# Designing an antibody against a bacterial RNA-binding protein

The target is a bacterial RNA-binding protein: MTTTFAVRGDYIQLDQLLKAANLVSSGGEAHAAVEAGLVKVDGRPESRKRAKLRVGQKVHFNGEDVLLVAEG

The starting antibody Fv, with its heavy chain (HC) and light chain (LC) each numbered sequentially: VH: EVQLVQSGAEVKKPGSSVKVSCKASGGTYRVYMDSWVRQAPGQGLEWMGGIIPMFGTINYAQKFQGRVTITADESTSTAYMELSSLRSEDTAVYYCARIEYEGDTVITSWGQGTLVTVSS VL: NFMLTQPHSVSESPGKTVTISCTRSSGSIGSSYIYWYQQRPGSAPTTVIYRNDKRQSGVPDRFSGSIDSSSNSASLTISGLKTEDEADYYCQSLDIDNGVWVFGGGTKLTVL

Backbone model:
């Protein structure tokens, strides 16, 4: 299932996105998931918990896809 | 870095079951994944199944589905792999492996291996 | 649902450089992490490379890993070959979403 998330500035950090998109319940859970390599960005595993994500990128975690879109 | 110590070699008859243990000690990192891998004489490495603790899921290779059971006893830090309905083709060295992580650091450790011989 | 194909054997002289390939049959090589293992005769495997290109602690820096999307493959490169590098080498894809490991068939490295 793919949902969209609007980025309100230049980027959103991966850990912030996971929490804001309700893919995890806390910042600690976001960090653990990313460090464990359970999160993909644009179809590739991402282990940097504060990776900068921009409009057009897609995040995958636990069977969910989130497409980053522009505000507005 | 975790140390993985496996149970000793076993000789089994066809149709029986074997349960191999893997005791972990010394590790302080978070567990990313635990796996069981076997190697028949003169052959390559073959994945049997594993667990990702964060998801709490156990996955088995399709070849072993229905014959393999992976369990763990957290109180003794010991994992188990049980293979049932043994055949001579199951003669192999069985390994446990653990991937641990902390931040950007990942450590993969292997047990010493357990020879299981299935004599016809 | 994919395979990893390695050459059956490679050989090279001490001091030289060898590259062992690991080609993925379907889907992108970059969609999962690649690990490399070394196994000497009679011994358990040990990890050389984790997460595509990172050396595990204690592994000499003459070992390196890479992936290449154009050939859909991973490579283990060993420079300055030593006789102690003679071993079997396995690549492995770690597909975390599905909780599975896929091993290559293994490559026997002979140092002549």
């Amino acid at each position: 299932m793919t949902t969209t998330f609007a980025v309100r500035g230049d980027y959103i950090q991966l850990d912030q996105l996971l929490k804001a998109a309700n893919l995890v319940s806390s910042g600690g859970e976001a960090h653990a998931a990313v460090e464990a390599g359970l999160v993909k960005v644009d179809g590739r595993p991402e282990s940097r918990k504060r990776a900068k994500l921009r409009v057009g990128q897609k995040v995958h975690f636990n069977g969910e896809d989130v497409l980053l879109v522009a505000e507005g | 870095e975790v140390q993985l110590v496996q149970s000793g070699a076993e000789v089994k008859k066809p149709g029986s079951s074997v349960k191999v243990s893997c005791k972990a000690s010394g590790g302080t990192y978070r567990v990313y994944m635990d796996s069981w891998v076997r190697q028949a004489p003169g052959q390559g490495l073959e994945w049997m199944g594993g667990i990702i603790p964060m998801f709490g899921t156990i996955n088995y290779a399709q070849k072993f589905q229905g014959r393999v059971t992976i369990t763990a006893d957290e109180s003794t830090s010991t994992a188990y792999m049980e293979l049932s309905s043994l055949r001579s083709e199951d003669t192999a060295v069985y390994y446990c492996a653990r991937i641990e992580y902390e931040g950007d650091t990942v450590i993969t450790s292997w047990g010493q291996g357990t020879l299981v011989t299935v004599s016809s | 649902n994919f395979m990893l194909t390695q050459p059956h054997s490679v050989s090279e002289s001490p001091g030289k450089t060898v590259t062992i390939s690991c080609t993925r049959s379907s889907g992108s090589i970059g969609s999962s992490y690649i690990y490399w293992y070394q196994q000497r005769p009679g011994s358990a495997p040990t990890t050389v490379i984790y997460r595509n290109d990172k050396r595990q602690s204690g592994v000499p820096d003459r070992f390196s890993g890479s992936i290449d999307s154009s050939s859909n493959s991973a490579s283990l490169t060993i420079s300055g070959l030593k006789t102690e590098d003679e071993a079997d080498y396995y690549c492995q894809s770690l597909d975390i979403d599905n909780g599975v490991w896929v091993f290559g068939g293994g490559t026997k490295l002979t140092v002549l």

All structures and binding effects described here are computed predictions, and nothing has been measured.

## Round 1: LC D97K

Does LC D97K improve recognition of the target?

No, predicted recognition worsens, and the starting design stays. LC Asp97, in CDR-L3, forms a salt bridge with target Lys40. The mutation puts a positive charge opposite that lysine, and the variant cannot be placed reliably on the target. Trading attraction for repulsion is the likely cause.

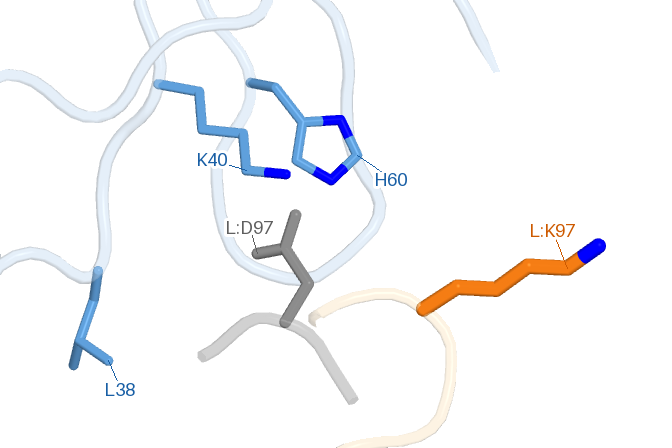
LC D97K laid onto the earlier pose, with the old side chain gray, the new one orange, and target Leu38, Lys40 and His60 blue. The close-ups each come from a single predicted structure, whose polar contacts are dashed; the text follows the consensus of the predictions, so the two can differ.

## Round 2: LC S32R and LC D97N

Does the variant with LC S32R and LC D97N retain, exceed or fall short of the binding of the best design so far?

It is predicted to fall short, and neither mutation is kept. Beforehand, LC Ser32 grazes target Pro45 and LC Asp97 pairs with target Lys40; afterwards, the binding arrangement is uncertain. Asparagine has aspartate's shape without its charge, while arginine adds positive charge near the lysine. Either could be responsible.

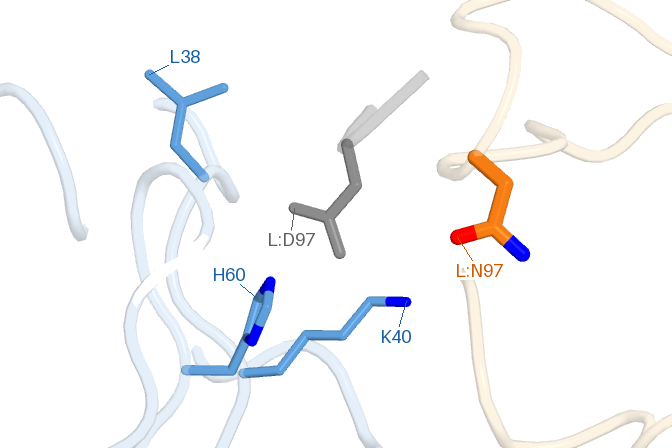
LC D97N laid onto the earlier pose, beside target Leu38, Lys40 and His60.

## Round 3: HC R30Y and LC S31M

Do HC R30Y and LC S31M favour or disfavour binding?

They strongly disfavour predicted binding and are dropped. HC Arg30 only brushes target Glu35, whereas LC Ser31, in CDR-L1, makes a backbone hydrogen bond with target Lys40. No dependable model of the variant complex emerges. The longer methionine may crowd that close approach, though the HC mutation could also contribute.

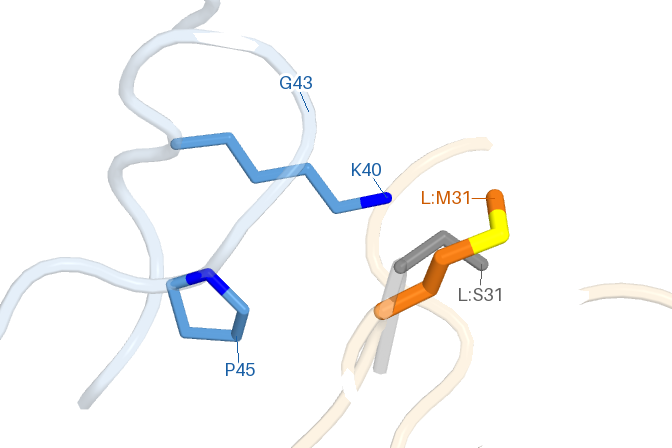
LC S31M with target Lys40, Gly43 and Pro45.

## Round 4: HC Y101H and LC Y33N

How does the variant with HC Y101H and LC Y33N compare in affinity with the best design so far?

Its predicted affinity is a close match, so the starting design stays. HC Tyr101, in CDR-H3, rests against target Glu35 and Ala36, while the smaller histidine reaches only Ala36. LC Asn33 keeps the tyrosine's contact with target Pro45, and LC Arg51 loses its hydrogen bond to the backbone of target Ala36. Smaller polar residues seem tolerable here, perhaps because some packing survives.

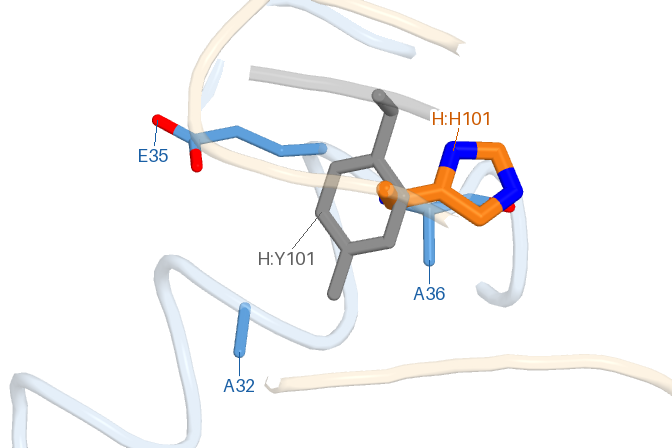
HC Y101H with target Ala32, Glu35 and Ala36.

## Round 5: LC S32D

Does LC S32D confer better recognition of the target?

Yes, predicted recognition improves greatly, making this the best design so far. Where serine hardly meets target Pro45, LC Asp32 forms a salt bridge with target Lys40. That lysine now has acidic partners in both CDR-L1 and CDR-L3, which probably explains the gain. Elsewhere, HC Gly103 acquires a backbone hydrogen bond with target Glu35.

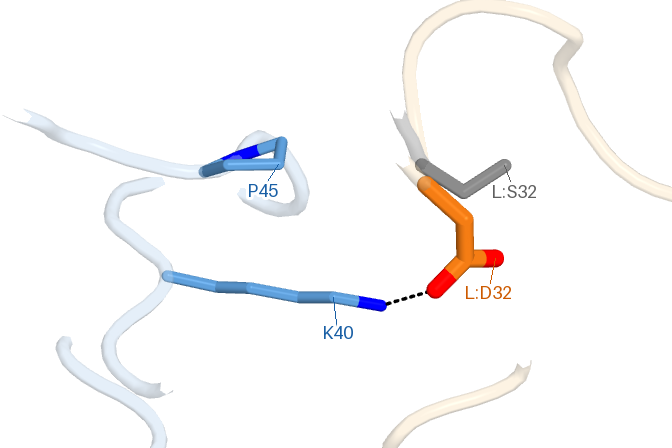
LC S32D with target Lys40 and Pro45.

## Round 6: LC S31R and LC Y33L

With LC S31R and LC Y33L, does binding equal, exceed or fall short of that of the best design so far?

It falls far short in the prediction, and both are discarded. LC Ser31 bonds with target Lys40 and LC Tyr33 lies against target Pro45, but the variant has no trustworthy placement. Arginine may repel the lysine and, like methionine in round 3, be too bulky for the position. Neither replacement of LC Ser31 comes alone, so this remains an inference.

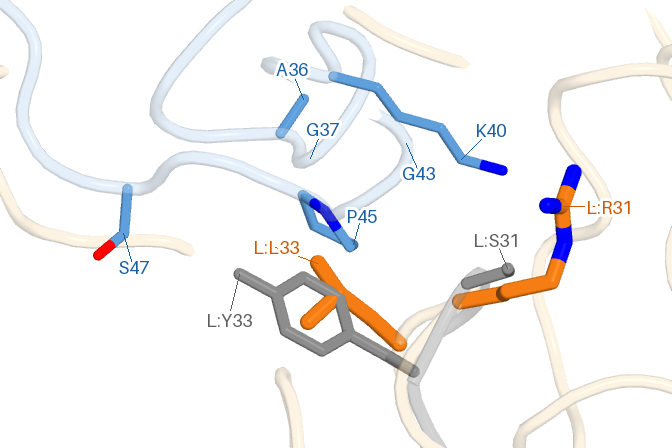
LC S31R and LC Y33L with target residues including Lys40, Gly43 and Pro45.

## Round 7: HC T57R

Is HC T57R favourable or unfavourable for binding?

It is predicted to be neither and is not adopted. HC Thr57, in CDR-H2, has no lasting target contact, and arginine just reaches target Asn62. HC Ile52 gains packing against target Leu38, as does HC Met54 against target Phe61, but the bond between HC Gly103 and target Glu35 disappears. These changes may offset one another.

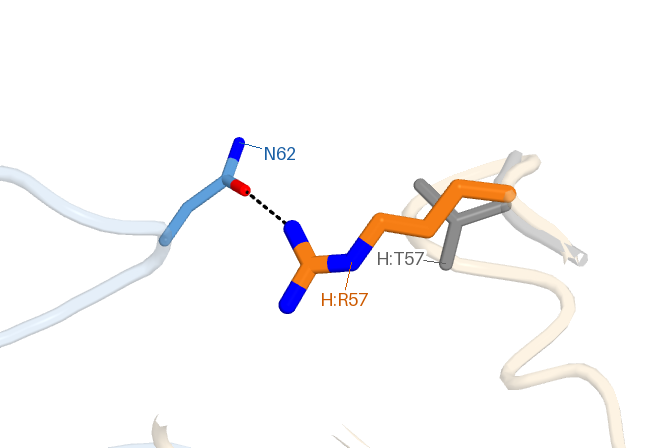
HC T57R with target Asn62.

## Round 8: HC Y29G

How does the affinity of the HC Y29G variant compare with that of the best design so far?

The computed affinity is about the same, and the tyrosine stays. Neither residue holds a contact with the target, yet the surrounding packing changes. HC Val31, Ile52 and Phe55 pick up target Ala32, Leu38 and Glu29, respectively. Meanwhile, HC Tyr32 leaves target Ala36 and Leu38, and HC Met54 leaves target Ala33. A flexible glycine may let CDR-H1 resettle without net benefit.

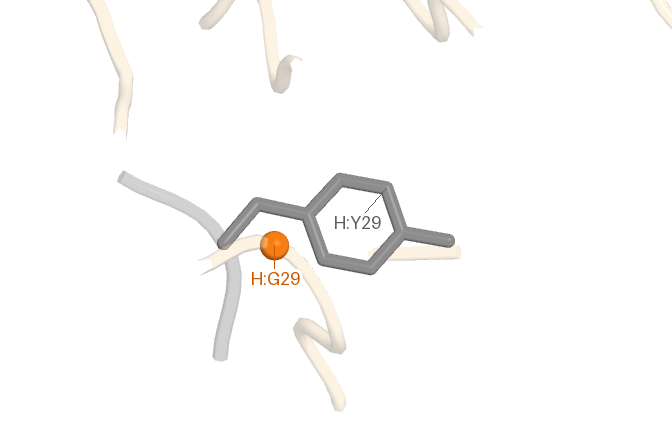
HC Y29G, with no target residue near enough to draw.

## Round 9: LC Y33V and LC I96V

Do LC Y33V and LC I96V improve recognition of the target?

No, modelled recognition worsens, so both are left behind. LC Val96 still meets target Leu38, as isoleucine does, but LC Val33 loses the tyrosine's contact with target Pro45. The antibody shifts: HC Met54 and Phe55 come off target Leu38, and HC Met54 also leaves target Ala33. A new hydrogen bond from HC Thr57 to target Asn62 and packing of LC Asp97 against target Lys40 apparently fail to compensate for the lost hydrophobic contact.

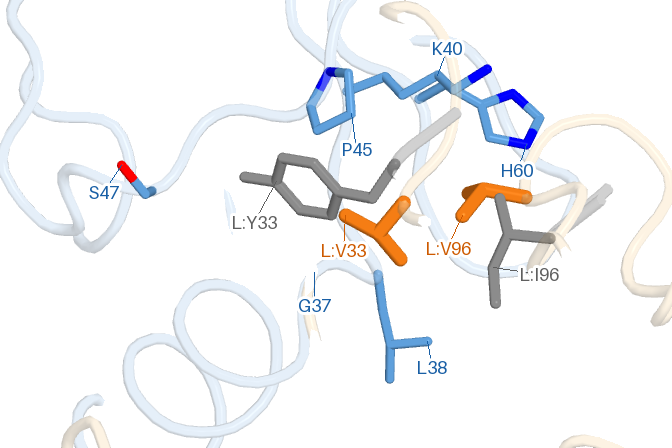
LC I96V and LC Y33V with target residues including Leu38, Lys40 and Pro45.

## Round 10: HC M33T and HC M54F

Does the variant with HC M33T and HC M54F retain, exceed or fall short of the binding of the best design so far?

It is predicted to exceed it, and both mutations carry forward. HC position 33 has no stable target contact before or after. In CDR-H2, HC Met54 lies against target Ala32, Ala33 and Leu38, whereas phenylalanine meets target Val24, Glu29, Leu38 and Phe61. A broad, rigid ring plausibly suits this largely hydrophobic patch, although its effect cannot be separated from that of HC M33T.

HC Val31 also gains target Ala32, while HC Tyr32 loses target Ala36 and Leu38, and LC Arg51 gives up its bond to the backbone of target Ala36.

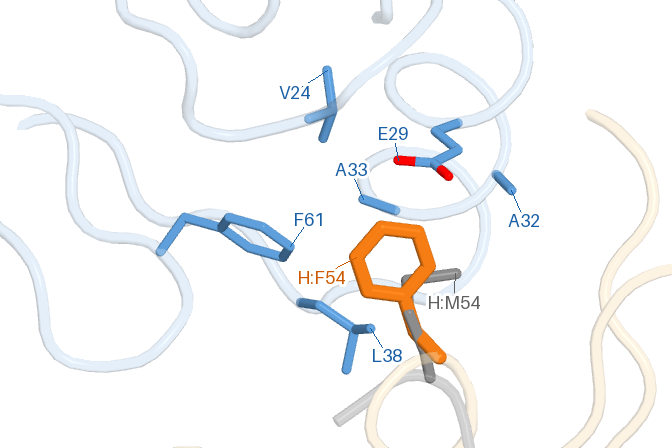
HC M54F with target Val24, Glu29, Ala32, Ala33, Leu38 and Phe61.

## Round 11: HC T108I and LC G99S

Do HC T108I and LC G99S favour or disfavour binding?

They favour predicted binding and join the best design so far. These positions, in CDR-H3 and CDR-L3, make no persistent target contact in either design, so contacts do not explain the gain. An effect on loop shape or stiffness is possible.

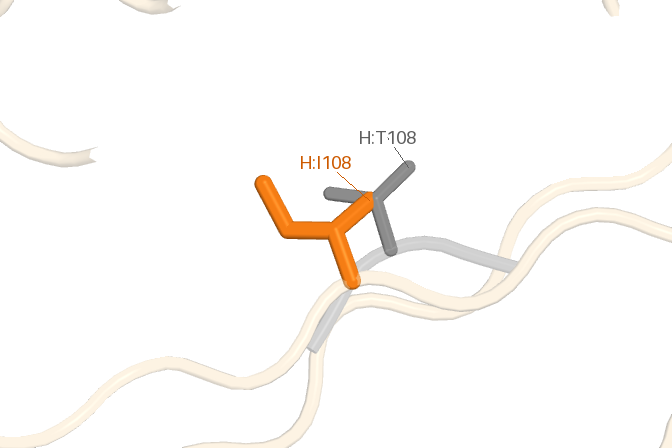
HC T108I, with no target residue within drawing distance.

## Round 12: HC I52L and LC L94N

Where does the variant with HC I52L and LC L94N stand in affinity beside the best design so far?

It is expected to outperform that design and takes its place. HC Leu52 lightly touches target Leu38, where isoleucine has no consistent contact. LC position 94 does not engage the target as either residue. Leucine's different branching may fit slightly better, but so faint a contact hardly explains the result, and either mutation may contribute.

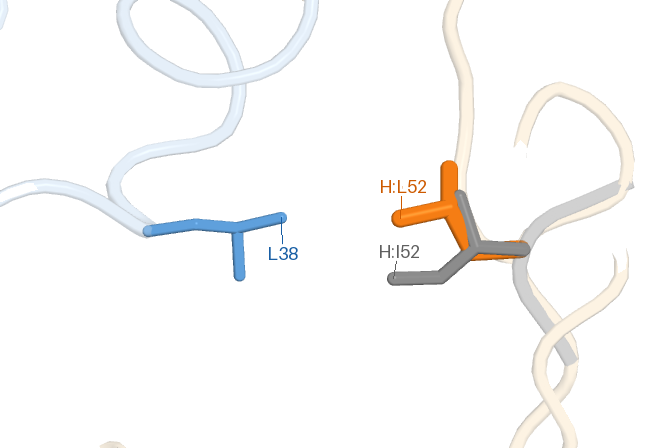
HC I52L with target Leu38.

## Round 13: HC Y101F and LC D32S

Do HC Y101F and LC D32S confer improved recognition?

No, predicted recognition worsens, and neither is retained. HC Phe101 keeps the tyrosine's packing against target Glu35 and Ala36. Restoring LC Ser32 trades the salt bridge with target Lys40 for a glancing contact with target Pro45, and LC Ser31 loses its backbone hydrogen bond with that lysine too. Together with round 5, this points to the missing aspartate as the likelier cause.

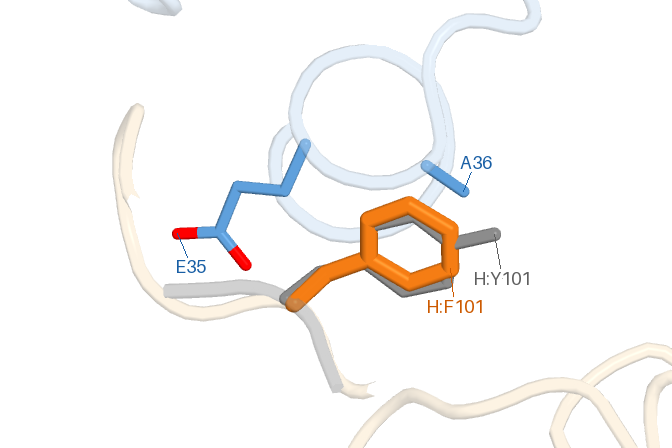
HC Y101F with target Glu35 and Ala36.

## Round 14: HC F55E and HC E102Y

With HC F55E and HC E102Y, does binding match, exceed or fall short of that of the best design so far?

Computed binding falls short by a wide margin, and both are rejected. HC Phe55 by now covers target Glu29, Ala32, Ala33 and Leu38, while HC Glu102 only skims target Glu35. The variant's position on the target is unresolved. Glutamate at HC position 55 would put a charge on a mostly nonpolar surface beside another glutamate, a probable penalty, though HC E102Y may share the blame.

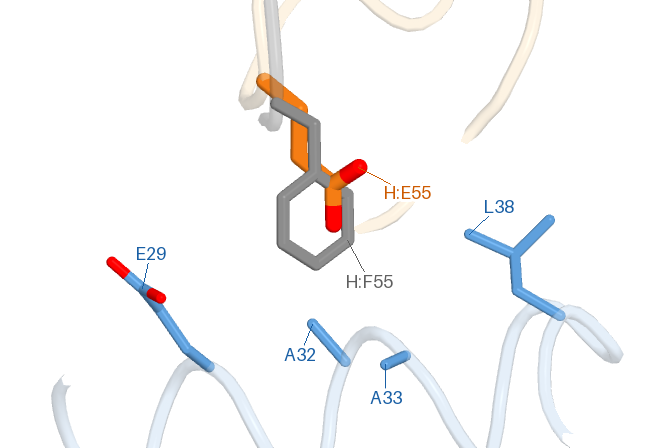
HC F55E laid onto the earlier pose, with target Glu29, Ala32, Ala33 and Leu38.

## Round 15: HC F54L and HC E102Y

Are HC F54L and HC E102Y favourable or unfavourable for binding?

They are predicted to be unfavourable and are not kept. HC Phe54 at this stage rests on target Glu29 and Ala32, whereas leucine scarcely reaches Ala32. HC Tyr102 loses the glutamate's faint contact with target Glu35. Leucine may be too small to replace the ring, but HC E102Y appears in both this round and round 14 and could carry its own cost.

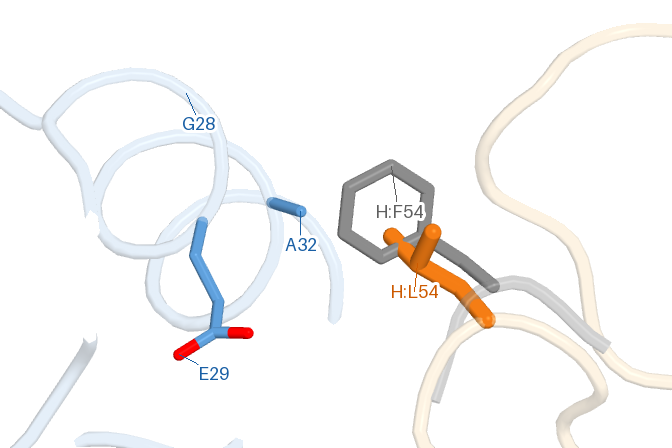
HC F54L with target Gly28, Glu29 and Ala32.

## What does this target want from a binder?

The best design overall comes from round 12 and is predicted to bind far better than the start. It carries HC M33T, I52L, M54F and T108I, with LC S32D, L94N and G99S.

Its sequence is: VH: EVQLVQSGAEVKKPGSSVKVSCKASGGTYRVYTDSWVRQAPGQGLEWMGGILPFFGTINYAQKFQGRVTITADESTSTAYMELSSLRSEDTAVYYCARIEYEGDTVIISWGQGTLVTVSS VL: NFMLTQPHSVSESPGKTVTISCTRSSGSIGSDYIYWYQQRPGSAPTTVIYRNDKRQSGVPDRFSGSIDSSSNSASLTISGLKTEDEADYYCQSNDIDNSVWVFGGGTKLTVL

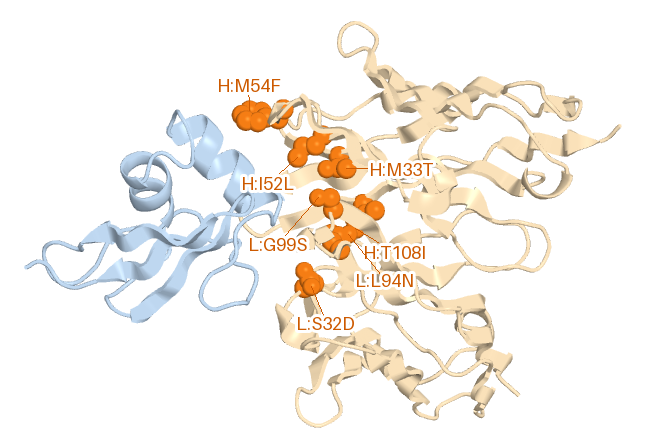
The final complex, with the target pale blue, the antibody pale orange, and side chains that differ from the start as orange spheres.

The predictions most clearly favour negative charge around target Lys40. LC Asp32 and Asp97 both form salt bridges with it, and the small LC Ser31 adds a backbone hydrogen bond. They also favour aromatic side chains on the target helix: HC Phe54 and Phe55 together cover target Glu29, Ala32, Ala33 and neighbouring Leu38, with HC Val31 alongside.

Target Glu35 and Ala36 support HC Tyr101, and Glu35 also makes hydrogen bonds with HC Gly103 and LC Arg51. LC Tyr33 lies on target Pro45 and, like HC Asp104, hydrogen-bonds to target Ser47. These tyrosine positions seem less strict, since the starting design tolerates HC His101 with LC Asn33. Loop positions with little or no target contact also merit exploration.

The predictions argue against removing the aspartates near target Lys40 or adding positive charge there. On the less certain evidence of paired mutations, they also discourage bulk at LC position 31, losing the contact with target Pro45, and replacing the CDR-H2 phenylalanines with smaller or charged residues.